The target is a MoaD/ThiS family protein from Betaproteobacteria, and the site considered here is awkward because it mixes three kinds of chemistry in a small area. A strand offers backbone groups that can pair with a partner's backbone. Beside it lies a modest greasy patch of alanine and isoleucine side chains. Around both sit lysines and glutamates, so a charge that suits one spot may be repelled a short distance away. A binder has to cover the greasy patch, pair with the strand and place its charges correctly, all at once. The binder is a nanobody, a single antibody domain that makes contact mainly through its three variable loops, CDR1 to CDR3. Structures and outcomes alike are computed, not measured: each effect on binding is inferred from how favorably a structure prediction model rates the interface, and whether any of these designs really binds is unknown.

Target sequence: MSVVHINLPVPLRKLAKGATSIECQANTVLDALLKLDEIDASISARLLEDDRSALKRYINVYVDGKHISKTGGLQTTLANSSKLEIVTAFAGG

Starting nanobody: QVQLVESGGGLVQAGGSLRLSCTASGYGFIILMMAWYRQAPGKERELVAAIVGYEIKLYADSVKGRFTISRDNTKNTVSLQMDSLKPEDTAVYYCNAEARDYETGTIEDFWGQGTQVTVSS

Modelled complex:
């Protein structure tokens, strides 16, 4: 298990008691996103489609500055001290 | 009922360090999360750091990189190592535990009495 750091997007911070940074153990991006449910059970449902096979359309995830679509999607493997950034995208007007 | 006993507050010069400790005791509850909150005069109480279960650590932006939360699983003790202290860290620090009453299933918050941390310039 790798120790990873997750930066939360603003909309999720209330669910995490106002925290902006999470440290946890996880092997893949999917594993890390599911682990956030230990903080609040509704978190992964805001990030993933119901079958957990894909991110919701407006959600982007970066590992160490690289979008996961270029590294293996939700199965992207994580190394110790990997930095995950979860970014929400707004649809235009 | 859960009782929280805090220790480690005090007066320190800027750049210094303090270590806060909080031990949870009682029975009939399962501790889900332990946290440190702080409240400065005239401000709202804010999260400083929390540990959920045994491994998931949450940090406020203002303390990330300077403070470290840890938990001793065998004693229900949470510690907050506070390094590189700044005058802005001056506040009353409160230990908090979120716990489930295993008889009723209700989740309750328990709070310590608070410990003063004063960082002089």
């Amino acid at each position: 298990m790798s120790v990873v750091h997750i930066n939360l997007p603003v909309p999720l911070r209330k669910l995490a008691k106002g925290a902006t940074s999470i440290e946890c153990q996880a092997n893949t991006v999917l594993d890390a996103l599911l682990k956030l449910d230990e903080i609040d059970a509704s978190i992964s449902a805001r990030l993933l489609e119901d079958d957990r096979s894909a991110l919701k359309r407006y959600i982007n995830v970066y590992v160490d500055g690289k979008h996961i679509s270029k590294t293996g999607g939700l199965q992207t493997t994580l190394a110790n001290s990997s930095k995950l950034e979860i970014v929400t995208a707004f649809a235009g007007g | 009922q859960v009782q929280l006993v805090e220790s480690g507050g005090g007066l320190v010069q800027a750049g210094g360090s303090l270590r806060l400790s909080c031990t949870a005791s009682g029975y009939g509850f399962i501790i889900l999360m332990m946290a440190w909150y702080r409240q400065a005069p005239g401000k709202e109480r804010e999260l400083v750091a929390a540990i959920v279960g045994y491994e998931i650590k949450l940090y406020a932006d203002s303390v990330k990189g300077r403070f470290t939360i840890s938990r001793d699983n065998t004693k229900n003790t949470v510690s907050l190592q506070m390094d590189s202290l700044k005058p802005e860290d001056t506040a009353v620090y409160y230990c908090n535990a979120e716990a489930r009453d295993y008889e009723t299933g209700t989740i309750e918050d328990f709070w310590g009495q608070g410990t003063q941390v004063t960082v002089s310039s």

Residues are numbered sequentially along each chain, not by an antibody scheme. In the starting model, CDR2 does most of the work. The backbones of the binder's Lys57 and Tyr59 pair with target Glu23 and with target Thr20 and Ser21. Between them, the binder's Leu58 covers target Ala16, Ala19, Ile22 and Ile39. The binder's Val52 and Ile56 lie against target Glu38, and Ile56 also reaches target Ile39. Binder Glu55 forms a salt bridge with target Lys35, and binder Glu98, in CDR3, forms one with target Lys17. Met33 in CDR1 and the framework residues Leu47, Asp61 and Lys64 complete the contact surface.

The first round makes the mutation Y59D in CDR2. The old tyrosine's backbone hydrogen-bonds with the backbones of target Thr20 and Ser21. The change is predicted to diminish binding severely, and Tyr59 stays. The model no longer settles on a reliable placement for the complex, so no new contacts can be read. A likely reason is that aspartate swaps a large aromatic ring for a small, charged group.

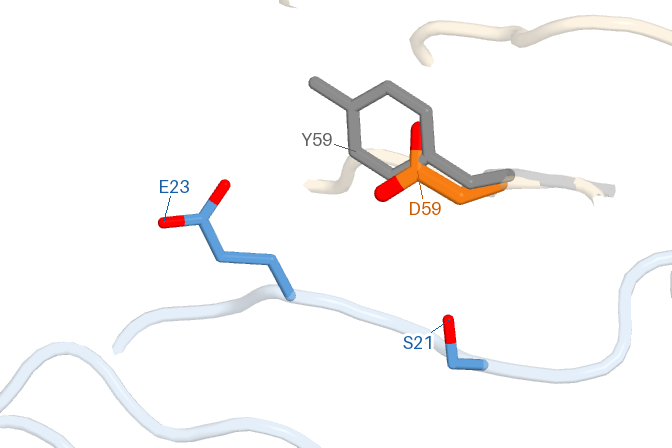
Close-up of Y59D, with the old side chain in gray, the new one in orange and the target's Ser21 and Glu23 in blue. In every panel, a dashed line is a polar contact in that particular model; the description keeps to bonds found in a majority of the models.

The next round joins two neighboring CDR2 mutations, E55I + I56Q. Glu55 bridges to target Lys35, though it also sits near the like charge of target Glu38; Ile56 rests against target Glu38 and Ile39. The pair is far inferior by the score, and neither mutation is kept. Again there is no trustworthy placement. The pair removes a charge that matches Lys35 and puts a polar side chain beside Ile39, and either could be to blame.

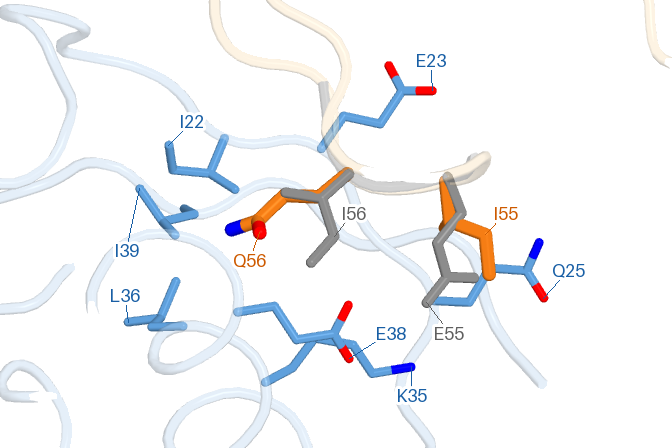
Close-up of E55I + I56Q, laid onto the earlier design's pose, with target residues including Lys35, Glu38 and Ile39.

E55S then tests position 55 alone, again replacing the glutamate that bridges to target Lys35. Predicted binding is much weaker, and Glu55 remains. The serine has only a marginal contact with target Glu23. It is short and uncharged, so it probably cannot make up for the lost salt bridge.

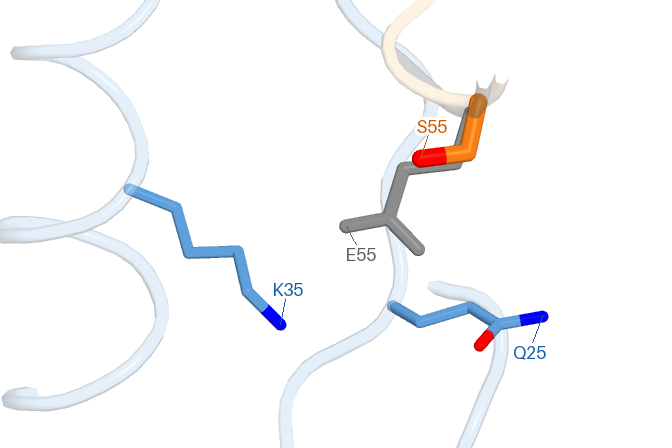
Close-up of E55S, with target Gln25 and Lys35.

L58P concerns the center of the greasy contact, where Leu58 covers target Ala16, Ala19, Ile22 and Ile39. This mutation underperforms badly in silico, and the leucine is retained. The model finds no dependable arrangement for the proline variant. Proline's rigid ring probably fits poorly in a stretch whose neighbors pair through their backbones.

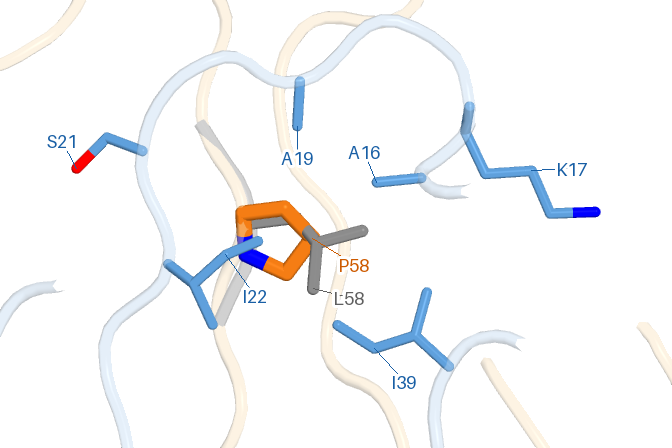
Close-up of L58P, laid onto the earlier design's pose, with target residues including Ala16, Ala19, Ile22 and Ile39.

In D109N the mutation lies in CDR3, at an aspartate with no steady contact with the target. It is predicted to boost binding, and Asn109 is carried forward as part of the best design so far. The asparagine touches nothing on the target either. Elsewhere, the binder's Lys57 gains a salt bridge with target Glu23, but the contacts do not show how a change at position 109 would bring this about.

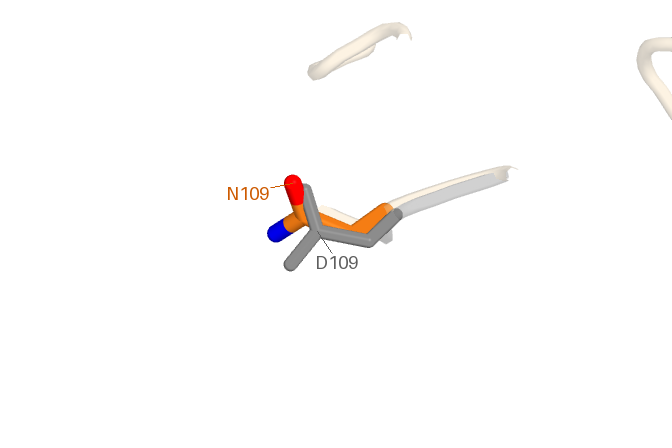
Close-up of D109N, where no target residue is close enough to be drawn.

The following round combines L58I in CDR2 with E98G in CDR3. Leu58 covers the target's alanine and isoleucine patch, while Glu98 holds a salt bridge with target Lys17. Together they are far inferior by the score, so both original residues stay. No confident interface remains to inspect. Glycine has no charge to offer Lys17, which may account for part of the loss, but the share due to isoleucine cannot be separated.

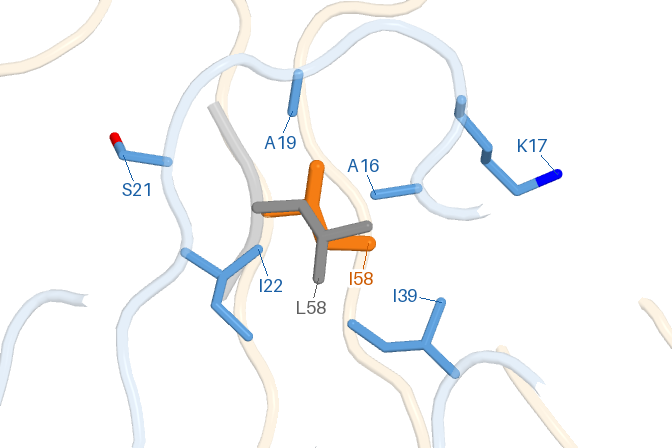
Close-up of L58I, from the round that also carries E98G, with target residues including Ala16, Ala19, Ile22 and Ile39.

L58M returns to the same leucine and the same four target residues, Ala16, Ala19, Ile22 and Ile39. This variant outperforms the best design so far in silico, and Met58 is carried forward. The methionine covers exactly the same four residues. Its long, flexible, nonpolar chain may simply fit the patch a little better, although the list of contacts does not show a difference.

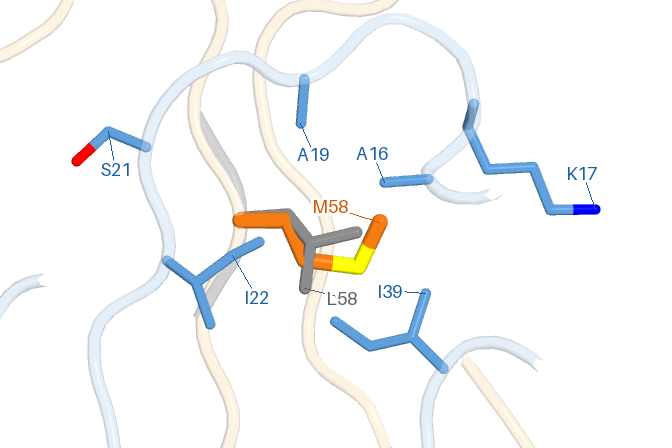
Close-up of L58M, with target residues including Ala16, Ala19, Ile22 and Ile39.

I56P changes the CDR2 isoleucine that now lies against target Lys35, Glu38 and Ile39. Predicted binding is far weaker, and Ile56 stays. The model cannot place this variant with confidence. As a rigid residue, proline probably disturbs the loop at this point as well as giving up the isoleucine's flexible side chain.

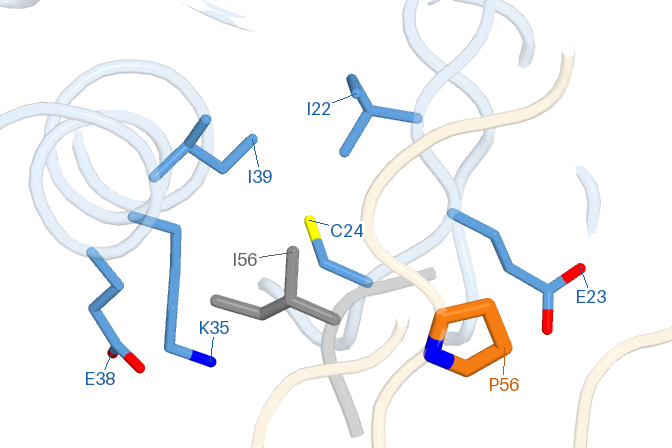
Close-up of I56P, laid onto the earlier design's pose, with target residues including Lys35, Glu38 and Ile39.

The next pair, L32P + Y102R, changes one residue in CDR1 and one in CDR3, neither of which has a steady contact with the target. The double mutant is superior by the score, and both mutations join the best design so far. Neither new residue makes a steady contact, so the interface does not explain the gain, and the two effects cannot be told apart.

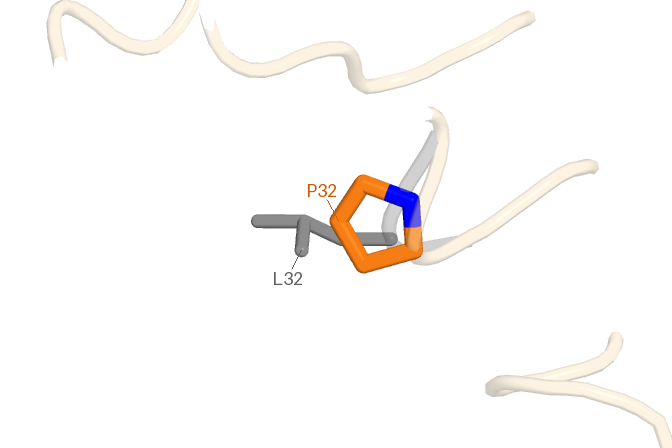
Close-up of L32P, from the round that also carries Y102R, where no target residue is close enough to be drawn.

E55I now appears by itself, replacing the glutamate that bridges to target Lys35. It is predicted to diminish binding, and Glu55 is kept. The isoleucine makes only slight contact with target Glu23, Cys24 and Gln25. Like serine before it, it has no charge to pair with the lysine, which is the likeliest reason for the loss.

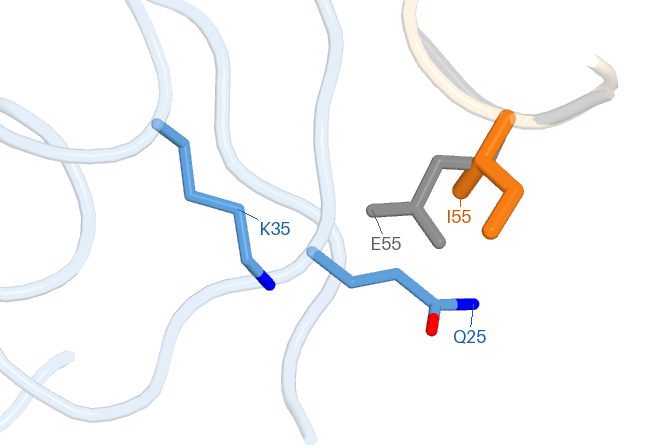
Close-up of E55I, with target Gln25 and Lys35.

Y59H puts a different ring at the position whose backbone pairs with target Thr20 and Ser21. The mutation underperforms in silico, and the tyrosine remains. Histidine keeps both backbone hydrogen bonds, so these cannot explain the drop. Its smaller, more polar ring may be a poorer substitute for tyrosine's.

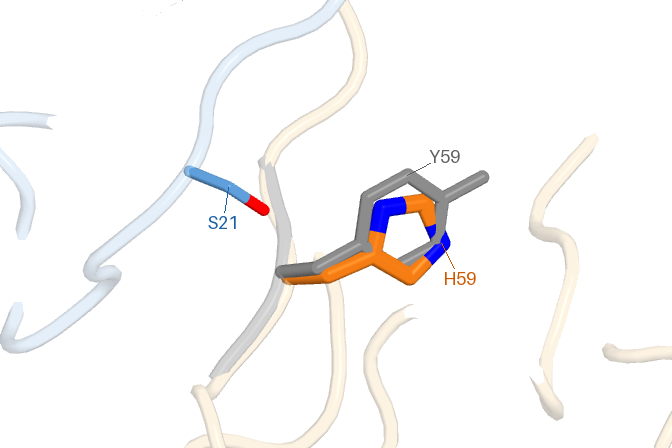
Close-up of Y59H, with target Ser21.

I56Y places an aromatic side chain where Ile56 rests against target Glu38 and Ile39. Predicted binding falls sharply, and the isoleucine stays. The variant has no placement the model trusts. Tyrosine is much bulkier than isoleucine and carries a polar hydroxyl, so it is probably too large for this spot.

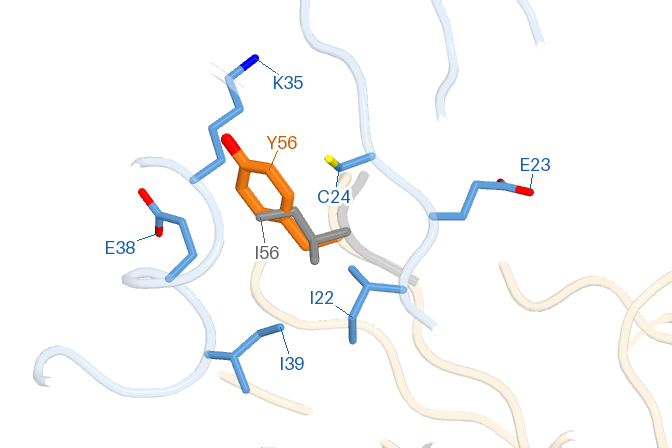
Close-up of I56Y, with target residues including Lys35, Glu38 and Ile39.

M33V + I56L pairs a CDR1 mutation with one in CDR2. Met33 lies against target Lys17, and Ile56 against target Glu38 and Ile39. The score hardly moves, and the best design so far is left unchanged. Val33 only grazes Lys17, while the binder's Met58 now reaches that lysine. Leu56 touches target Ile22, Cys24, Lys35, Glu38 and Ile39. Leucine is as greasy as isoleucine and similar in size, which may be why the pair is tolerated, yet the wider contact brings no predicted gain.

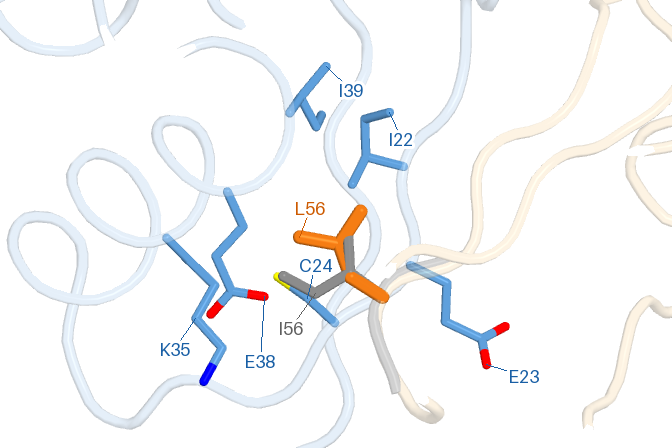
Close-up of I56L, from the round that also carries M33V, with target residues including Ile22, Lys35, Glu38 and Ile39.

V52N + K57A alters two CDR2 residues. Val52 rests against target Glu38; Lys57 pairs with target Glu23 through its backbone, and its side chain adds a salt bridge to the same residue. The double mutant is far inferior by the score, and both originals are retained. No reliable interface is left to read. Alanine cannot supply the positive charge that faces Glu23, a plausible cause, though the asparagine may contribute too.

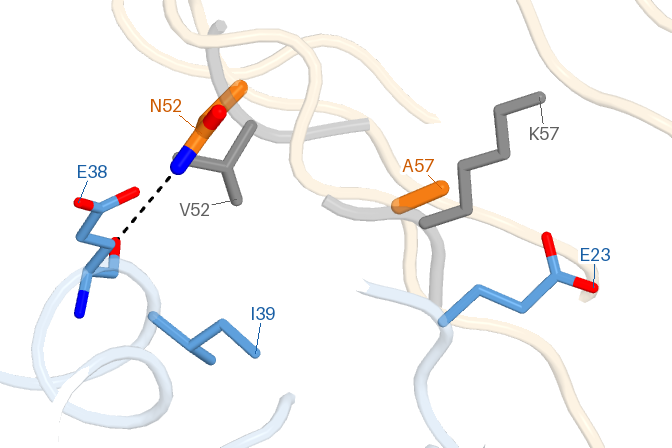
Close-up of V52N + K57A, with target Glu23, Glu38 and Ile39.

M34L affects a CDR1 residue with no steady contact with the target. Predicted binding is essentially unchanged, and Met34 stays. Leucine makes no steady contact either. Exchanging one nonpolar side chain for another of similar size, away from the interface, would be expected to matter little.

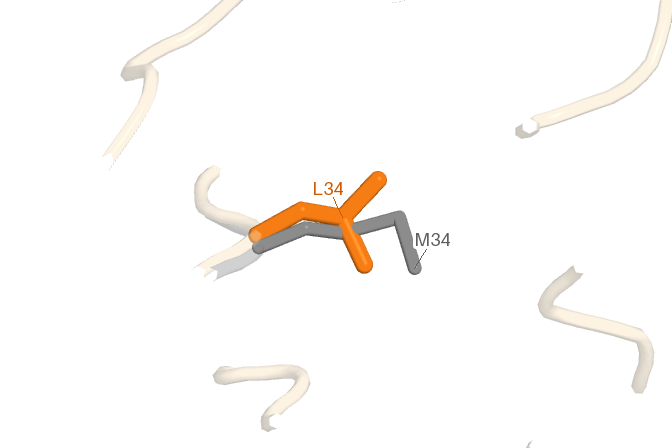
Close-up of M34L, where no target residue is close enough to be drawn.

V52D + I56R introduces two charges into CDR2, at a valine that rests against target Glu38 and an isoleucine that touches Glu38 and Ile39. Together they are predicted to diminish binding greatly, and neither is adopted. The model again gives no confident placement. Aspartate brings a negative charge toward Glu38 and arginine a positive one toward Lys35, so repulsion is a reasonable suspicion, but the round does not separate the two.

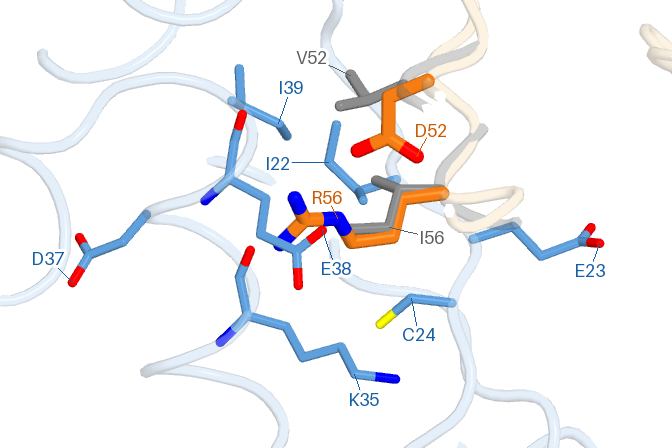
Close-up of V52D + I56R, laid onto the earlier design's pose, with target residues including Lys35, Glu38 and Ile39.

The overall best design is therefore the starting nanobody with L32P, L58M, Y102R and D109N. It is predicted to bind far better than the start, and its modelled interface is confident.

Best design: QVQLVESGGGLVQAGGSLRLSCTASGYGFIIPMMAWYRQAPGKERELVAAIVGYEIKMYADSVKGRFTISRDNTKNTVSLQMDSLKPEDTAVYYCNAEARDRETGTIENFWGQGTQVTVSS

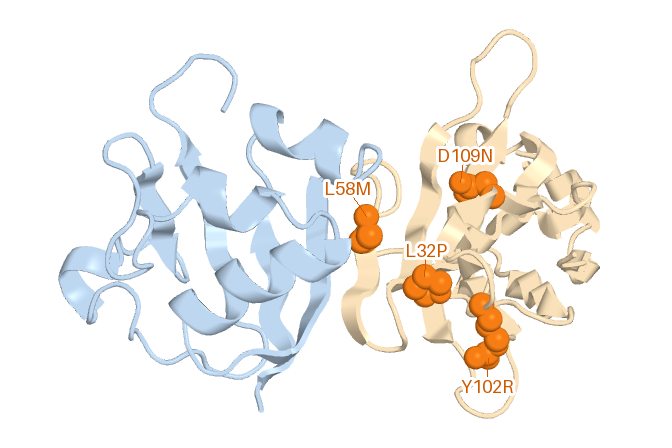
The whole final complex, with the target in pale blue, the binder in pale orange and the side chains that differ from the start as orange spheres.

What this target wants, as far as the predictions show, is a CDR2 that pairs with the strand and fills the greasy patch. At binder position 58 they favor a flexible, nonpolar side chain, methionine over leucine, and disfavor proline; isoleucine failed only alongside E98G, so its own effect is open. Position 56 calls for a medium-sized aliphatic residue. Isoleucine serves well, and leucine is tolerated together with M33V, whereas proline and tyrosine are strongly disfavored. Glutamine and arginine did badly there, but only in pairs.

Position 55 favors an acid to meet target Lys35, since both uncharged replacements score worse. Position 59 favors tyrosine: histidine is worse even with its backbone bonds intact, and aspartate is much worse. The predictions also support keeping Val52 against target Glu38, Lys57 opposite target Glu23 and Glu98 opposite target Lys17, with less certainty, because each was changed only together with another residue. Leu47, Asp61 and Lys64 touch the target but were never varied, so their importance is untested.

Finally, residues away from the interface can matter. D109N, and L32P with Y102R, improve the score without touching the target, for reasons the contacts do not reveal. The predictions favor leaving the CDR2 contacts largely intact and looking for gains in conservative changes at the greasy patch and in positions outside the interface.